Researcher: The target is a helix-turn-helix domain-containing protein from Sphingomonadales, or possibly one domain of it.

Its sequence is: MPSPNRTEHLRGQDRRPTVEPITMRVPDACRYLGIGRSTLYVLIAKGEVEIIKLGSSTLVLTASLRRLVDGRREPRGGLVEGDD

The starting binder is an antibody Fv: VH: QVQLVQSGAEVKKPGASVKVSCKASGYTFTDHFMHWVRQAPGQGLEWMGTIYPEDGVTNYAQKFQGRVSMTRDTSTSTVYMELSSLRYEDTAVYYCARMLLTPLGDFPYTAVLALDYWGQGTLVTVSS VL: QSVLTQPASVSGSPGQSITISCTGTSSDVGNFDKVSWYQQHPGKAPKLMIYEVSKRPSGVSSRFSGSKSGNTASLTISGLQAEDEADYYCFSAGKSTPFVFGGGTKLTVL

Computed backbone of the complex, before any changes:
């Protein structure tokens, strides 16, 4: 992929976003939310973030991170109903 | 069968430290959070903190920040709680308790705020 | 202090139904869809009676039931028996405190 600081000309670069992974490792989930590891584990322990166990690995469901964020968005011109 | 077996009673002087162990068996140790809860004589239950044994990440109640340390040894399926700078008011029964993590459908796990198995408790007495 | 308020005591006669409340009393109220309830007899570890508001673990009598309305969770014990005399605690998440127990309720069977 071209460098993000490079000026692109009008030739044939695909500008579509990359496919978001279905799961991510804990450090990536922290980066995705912009939070620390301890905070992420509190969210997991509260049942607000879902995980899977693959062998010894803990993987975070990306969709659960999106649901968490969507449930906290400010509404546009209407009443908020919680999303979980 | 899930079992949590704690270390025996301790008597400590003010200013000392105590380390309580909790050995888990009958389940995959790294799949569930382990919590520590204490109960002073005649008082209610007080949550102290939790550890995720797979990677050892901890969260502590604000009241205990700086005095409590929770660790684990995955080779022995054992969690530890160490409380330092002991005071007379730290006299309590200390419990370990497993928090249930249950699958939703085929793959995902979510925490259920259910402390489904408890250790027998460890009395720590702080006296001079 | 505790963001979950329980009555200090309740009492009932054998065969009656009683209800123990657990109320969120501040803006730091947790998720009441996740409340669990514990029974503790003197000198023993607590025992899980109800989780996720109304679910019973295996081995818990159907005389124990749970419900919620707004910021109040309730544990109901029907057909009260002498062995139900114990302390009862609710447990949930707080916003700033990750987890919290209610202050506890002593149930006396008269």
């Amino acid at each position: 992929m071209p460098s993000p600081n490079r000026t692109e000309h009008l030739r044939g670069q695909d500008r579509r976003p990359t496919v978001e992974p279905i799961t991510m490792r804990v450090p990536d989930a922290c980066r995705y939310l912009g939070i620390g590891r301890s905070t992420l584990y509190v969210l997991i322990a509260k049942g607000e973030v879902e995980i899977i166990k693959l062998g010894s690995s803990t993987l975070v469901l990306t969709a659960s991170l999106r649901r968490l964020v969507d449930g906290r968005r400010e509404p546009r011109g209407g009443l908020v109903e919680g999303d979980d | 069968q899930v079992q949590l077996v704690q270390s025996g009673a301790e008597v400590k002087k003010p200013g000392a430290s105590v380390k309580v162990s909790c050995k888990a068996s009958g389940y995959t140790f790294t799949d569930h959070f382990m919590h520590w809860v204490r109960q002073a004589p005649g008082q209610g239950l007080e949550w102290m903190g939790t550890i995720y044994p797979e990677d050892g990440v901890t969260n502590y109640a604000q009241k205990f920040q700086g005095r409590v340390s929770m660790t684990r040894d995955t080779s022995t399926s054992t969690v530890y709680m160490e409380l330092s700078s002991l005071r007379y008011e730290d006299t309590a029964v200390y419990y370990c308790a497993r928090m249930l993590l249950t699958p939703l459908g085929d793959f995902p796990y979510t925490a259920v705020l259910a402390l489904d198995y408890w250790g027998q408790g460890t009395l720590v007495t702080v006296s001079s | 202090q505790s963001v979950l308020t329980q009555p200090a005591s309740v009492s009932g006669s054998p065969g009656q139904s009683i209800t123990i409340s657990c109320t969120g009393t501040s803006s730091d109220v947790g998720n009441f869809d996740k409340v669990s309830w514990y029974q503790q007899h003197p000198g023993k570890a607590p025992k899980l009676m109800i989780y996720e508001v109304s679910k019973r673990p295996s081995g818990v009598s159907s005389r124990f039931s749970g419900s919620k309305s707004g910021n109040t969770a309730s544990l109901t014990i029907s057909g009260l028996q002498a062995e139900d005399e114990a302390d009862y605690y609710c447990f949930s998440a707080g916003k700033s405190t990750p987890f919290v127990f209610g202050g506890g309720t002593k149930l006396t069977v008269l």

Where do they meet?

Modeller: Every structure and binding effect here is computed, not measured. The site spans a helical stretch of the target from Arg37 to Lys46, a strand from Glu50 to Leu54, the adjoining loops, and Thr58 and Leu61. The antibody's heavy chain reaches both helix and strand, while its light chain meets the helix. I label antibody residues heavy or light, numbered sequentially along each chain.

Researcher: What does valine in place of heavy Phe107, in CDR-H3, do?

Modeller: Predicted binding is essentially unchanged. The phenylalanine only grazes target Ile51 and Ile52, and valine rests against Ile52, so the ring seems to add little in this setting. The starting design remains the reference, the best so far, from which each mutant is made and against which it is judged.

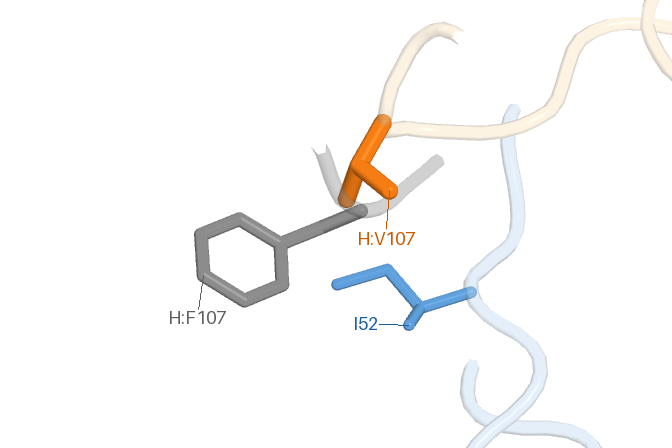
Valine (orange, new) in place of heavy Phe107 (gray, old), with target Ile52 (blue). In every panel, a dashed line is a polar contact in that particular model; some don't hold up in repeat predictions, and the text doesn't count them.

Researcher: And isoleucine in place of heavy Thr110, in the same loop?

Modeller: Predicted affinity increases. Threonine hydrogen-bonds to the backbone of target Gly47, whereas isoleucine lies against Gly47 and Glu50. Covering that surface may be worth more than a hydrogen bond that water could also supply. This mutant becomes the reference.

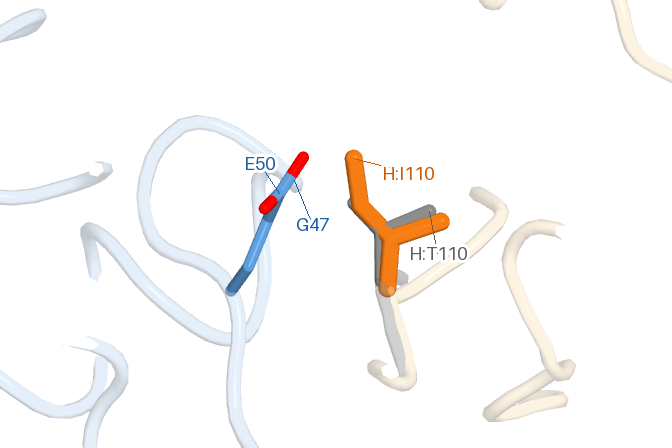
Isoleucine in place of heavy Thr110, with target Gly47 and Glu50.

Researcher: What about histidine in place of heavy Tyr52, in CDR-H2?

Modeller: Predicted binding is greatly reduced, so tyrosine stays. It leans on target Tyr41 and hydrogen-bonds to target Lys53 and Thr58. The shorter histidine may be unable to span those partners, but the mutant cannot be placed reliably on the target, so its contacts are unknown.

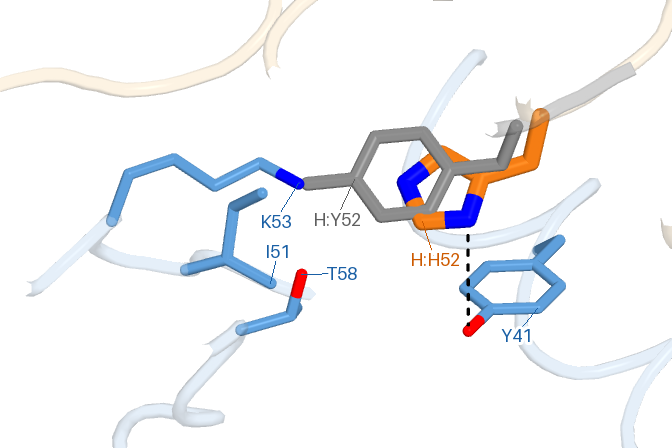
Histidine in place of heavy Tyr52, with target Tyr41, Ile51, Lys53 and Thr58.

Researcher: How does isoleucine in place of light Ala93, in CDR-L3, fare?

Modeller: Predicted affinity is lower, and alanine is kept. Both side chains touch target Lys46, and light Lys34 even gains a hydrogen bond to that residue's backbone. These contacts do not explain the decline.

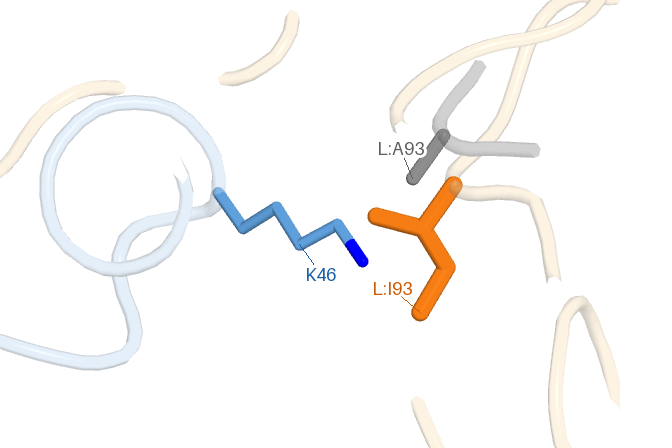
Isoleucine in place of light Ala93, with target Lys46.

Researcher: What happens with threonine in place of heavy Tyr52?

Modeller: It is predicted to be damaging, and the reference stands. Threonine still touches target Tyr41, but the hydrogen bonds to Lys53 and Thr58 disappear, and heavy Tyr109 no longer rests against target Ile51. Threonine's hydroxyl probably sits too near the backbone to stand in for tyrosine's.

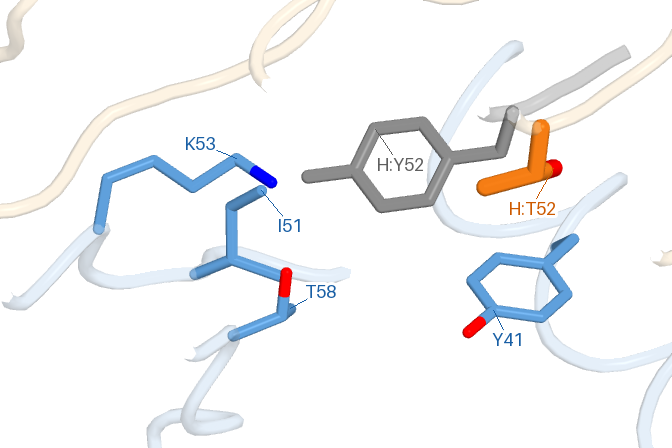
Threonine in place of heavy Tyr52, with target Tyr41, Ile51, Lys53 and Thr58.

Researcher: And glutamine in place of heavy Met99, in CDR-H3?

Modeller: Predicted binding is improved. Methionine simply touches target Ala45, while glutamine hydrogen-bonds to its backbone. Carbonyls near the end of a helix often lack partners, which may explain why a similarly sized side chain with a donor suits this spot. Glutamine joins heavy Ile110 in the reference.

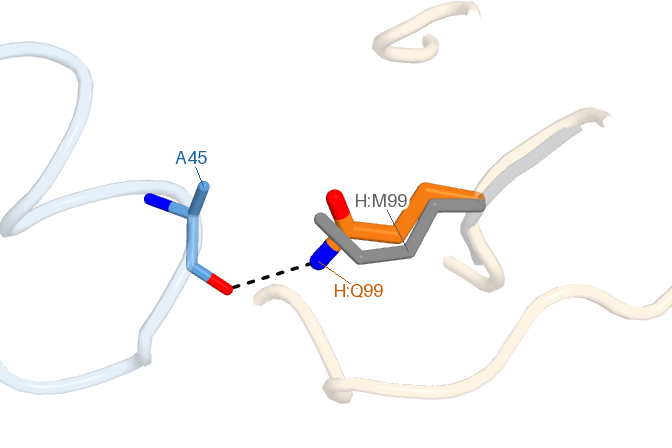
Glutamine in place of heavy Met99, with target Ala45.

Researcher: What of tyrosine in place of heavy Thr102, further along that loop?

Modeller: Predicted affinity is about the same. Neither residue makes lasting contact with the target, so the ring apparently has nothing to engage. The mutation is not carried forward.

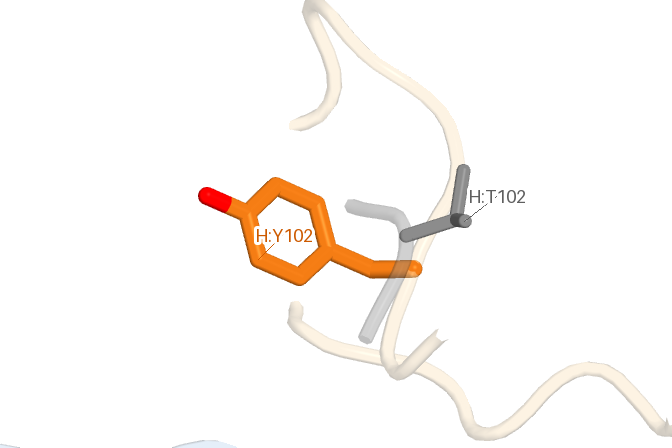
Tyrosine in place of heavy Thr102, with no target residue near enough to show.

Researcher: How about leucine in place of heavy Phe33, in CDR-H1?

Modeller: Predicted affinity decreases sharply. Phenylalanine covers Tyr41, Ile44 and Ala45 on the target helix, but leucine reaches only Ala45. Heavy Tyr109 also loses contact with target Lys53, although heavy Leu101 now meets target Ile51. This helix face seems to need the ring's breadth as well as its hydrophobicity, and phenylalanine stays.

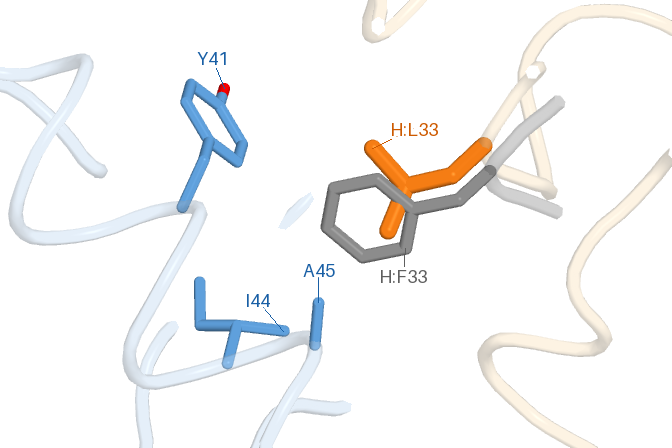
Leucine in place of heavy Phe33, with target Tyr41, Ile44 and Ala45.

Researcher: What does glutamate in place of heavy Tyr52 give?

Modeller: Much lower predicted affinity, leaving the reference as it is. Glutamate touches target Tyr41 and forms a salt bridge with Lys53, but loses Thr58. Meanwhile heavy Asp31 loses its own salt bridge to Lys53, and heavy Tyr109 parts from target Ile52 and Lys53. The new charge pair may merely displace an existing one while sacrificing tyrosine's reach.

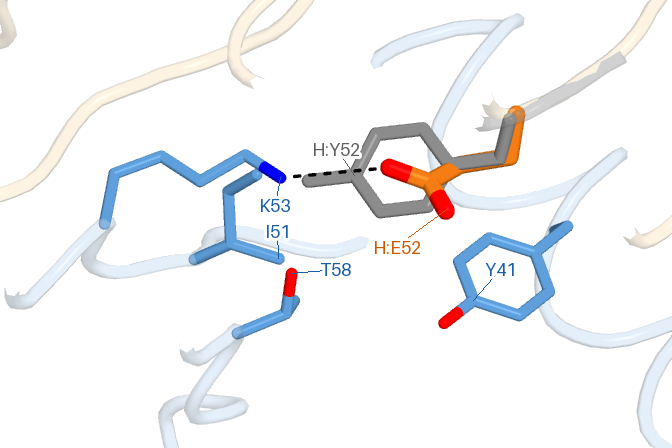
Glutamate in place of heavy Tyr52, with target Tyr41, Ile51, Lys53 and Thr58.

Researcher: And histidine in place of heavy Pro108, in CDR-H3?

Modeller: That is predicted to be advantageous, and it enters the reference. Histidine keeps proline's contacts with target Glu50 and Leu61, adds a hydrogen bond to Glu50 and touches Ile52. Next door, heavy Phe107 gains a backbone-to-backbone hydrogen bond with target Lys53 and contact with Leu54, while light Lys34 bonds to the backbone of target Lys46.

In exchange, heavy Glu54 loses its salt bridge to target Lys53, and heavy Tyr109 its contact with target Ile52. Besides the new polar contact, removing proline's constraint may let the loop pair more fully with the target strand.

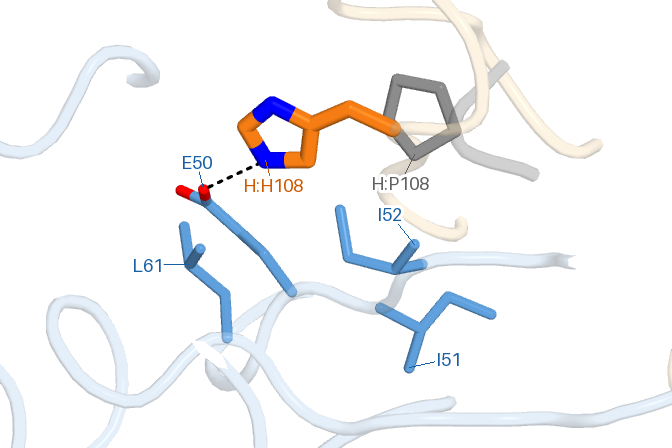
Histidine in place of heavy Pro108, with target Glu50, Ile51, Ile52 and Leu61.

Researcher: What about threonine in place of heavy Asn59, in CDR-H2?

Modeller: Predicted binding is effectively unchanged, so asparagine stays. It touches target Ser38 and Val42 and hydrogen-bonds to the Ser38 backbone, whereas threonine keeps only Val42. Heavy His108 also loses target Leu61. A new hydrogen bond from the backbone of heavy Thr58 to target Ser38 may compensate.

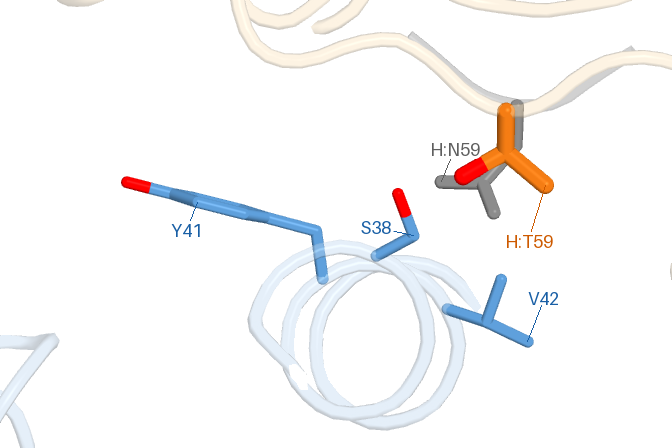
Threonine in place of heavy Asn59, with target Ser38, Tyr41 and Val42.

Researcher: And nearby, tryptophan in place of heavy Val57?

Modeller: It is predicted to be tolerated, without a clear gain. Valine sits against target Arg37 and Tyr41; tryptophan covers Ser38, Tyr41 and Val42 and hydrogen-bonds to Ser38. However, heavy Asn59 lets go of Ser38, and heavy Asp55 no longer presses against Tyr41. The large ring seems to gain at its neighbours' expense, and valine is retained.

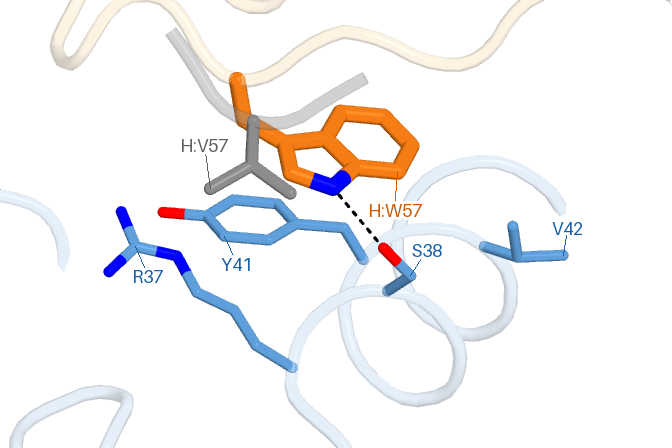
Tryptophan in place of heavy Val57, with target Arg37, Ser38, Tyr41 and Val42.

Researcher: How does isoleucine in place of light Ala93 fare on the present reference?

Modeller: This time predicted binding is about unchanged, and alanine remains. Either residue again touches target Lys46. The reference has since acquired heavy Gln99 and His108, so the effect may depend on its surroundings, though the contacts do not show how.

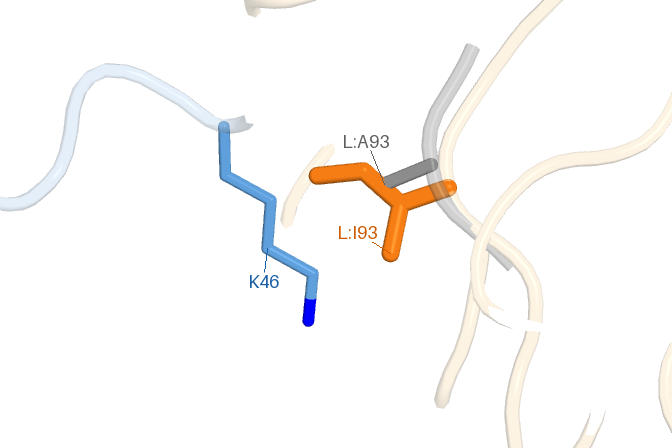
Isoleucine in place of light Ala93, beside target Lys46.

Researcher: What does arginine in place of light Lys34, in CDR-L1, do?

Modeller: Predicted affinity holds roughly level. Lysine hydrogen-bonds to the backbone of target Lys46. Arginine instead forms a salt bridge with target Glu48 and lies against Lys46, bringing like charges together. The gains and costs plausibly cancel, and the reference keeps lysine.

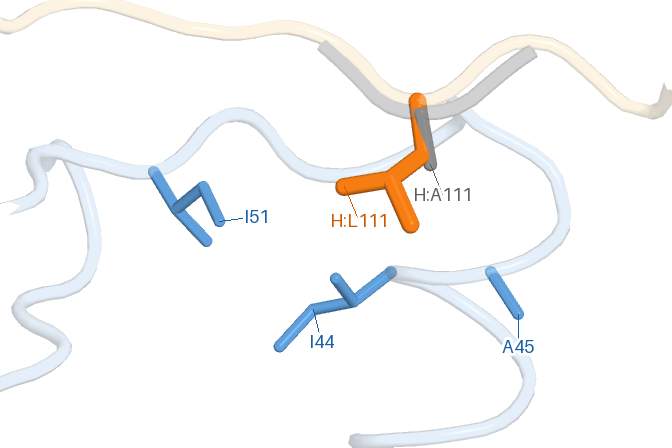
Leucine in place of heavy Ala111, with target Ile44, Ala45 and Ile51.

Researcher: Taking these in their proper order, leucine in place of heavy Ala111, in CDR-H3, comes just before that arginine mutant. How do the two compare with the reference?

Modeller: With leucine, predicted binding is greatly reduced, so alanine stays. Alanine touches target Ala45, while leucine also reaches Ile44 and Ile51. Heavy Glu54 gains contacts with target Ser57 and the Thr58 backbone, and light Gly94 replaces light Lys34 as a hydrogen-bond partner of target Lys46. Such scattered shifts suggest that bulk in a tight space disturbs the fit. Arginine at light position 34, on the same reference, leaves predicted binding about unchanged.

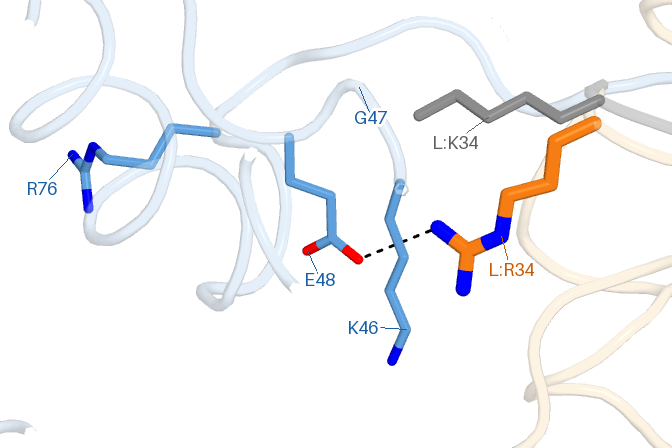
Arginine in place of light Lys34, with target Lys46, Gly47, Glu48 and Arg76.

Researcher: What about phenylalanine in place of heavy Leu104, in CDR-H3?

Modeller: Predicted affinity decreases. Leucine rests against target Glu50, but phenylalanine finds no stable contact. The rigid ring may not fit where the branched chain does, and leucine is kept.

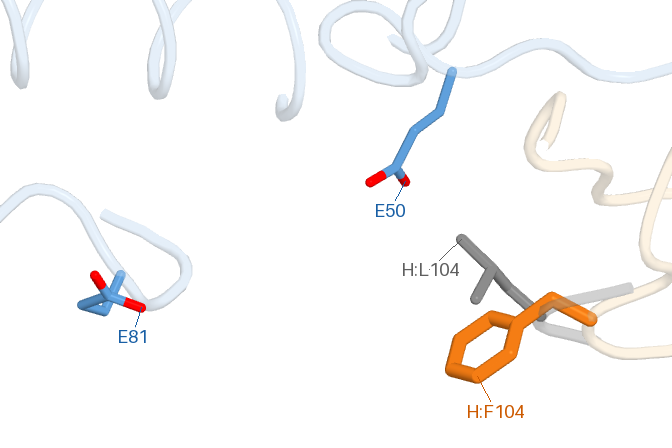
Phenylalanine in place of heavy Leu104, with target Glu50 and Glu81.

Researcher: And valine in place of heavy Thr30, in CDR-H1?

Modeller: Predicted binding is much the same. Threonine's backbone hydrogen bond to target Lys53 gives way to contact with target Ser56, apparently an even trade. Threonine stays.

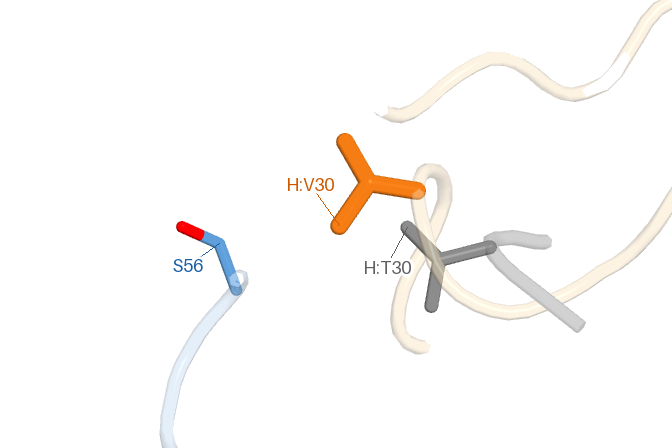
Valine in place of heavy Thr30, with target Ser56.

Researcher: How about arginine in place of light Lys55, in CDR-L2?

Modeller: The mutation is predicted to be neutral and is not adopted. Neither side chain engages the target consistently. Light Lys34 loses its hydrogen bond to the backbone of target Lys46, at no evident cost.

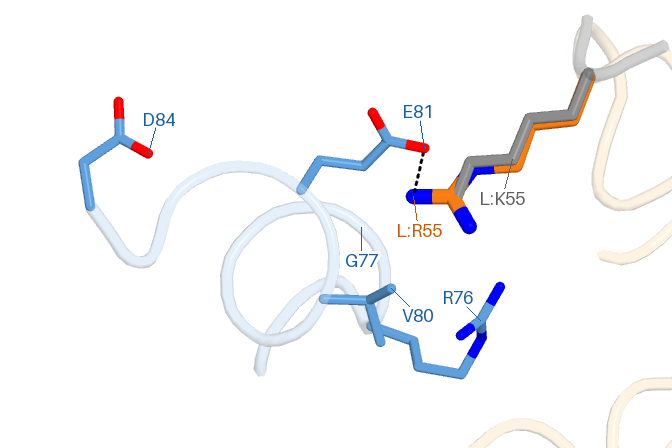
Arginine in place of light Lys55, with target Arg76, Gly77, Val80, Glu81 and Asp84.

Researcher: Which design is best overall?

Modeller: The one with heavy Gln99, His108 and Ile110, all in CDR-H3. Its predicted binding is greatly improved over the start, and its interface is modelled with confidence.

Its sequence is: VH: QVQLVQSGAEVKKPGASVKVSCKASGYTFTDHFMHWVRQAPGQGLEWMGTIYPEDGVTNYAQKFQGRVSMTRDTSTSTVYMELSSLRYEDTAVYYCARQLLTPLGDFHYIAVLALDYWGQGTLVTVSS VL: QSVLTQPASVSGSPGQSITISCTGTSSDVGNFDKVSWYQQHPGKAPKLMIYEVSKRPSGVSSRFSGSKSGNTASLTISGLQAEDEADYYCFSAGKSTPFVFGGGTKLTVL

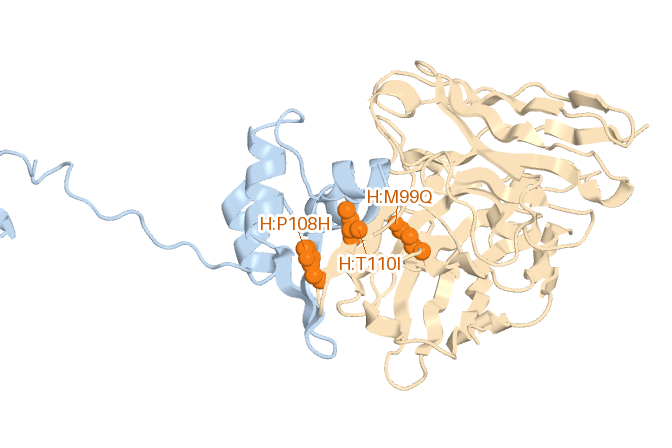
The whole final complex, with the target pale blue, the binder pale orange and side chains that differ from the start as orange spheres.

Researcher: So what does this target want from a binder?

Modeller: The predictions favor aromatic anchors: heavy Phe33 across the target helix, and heavy Tyr52 linking target Tyr41 to Lys53 and Thr58. In CDR-H3 they favor a hydrogen-bond donor at heavy 99 for the target Ala45 backbone, a polar ring at heavy 108 for target Glu50, and branched hydrophobic side chains at heavy 104 and 110. The backbones of heavy Phe107 and Tyr109 pair with the target strand, and heavy 111 is best kept small.

They argue against shrinking the anchors, putting an acid at heavy 52, or adding bulk at heavy 104 or 111. Isoleucine at light 93 is neutral at best. Mutations that miss the target, or merely exchange one contact for another, bring no predicted gain.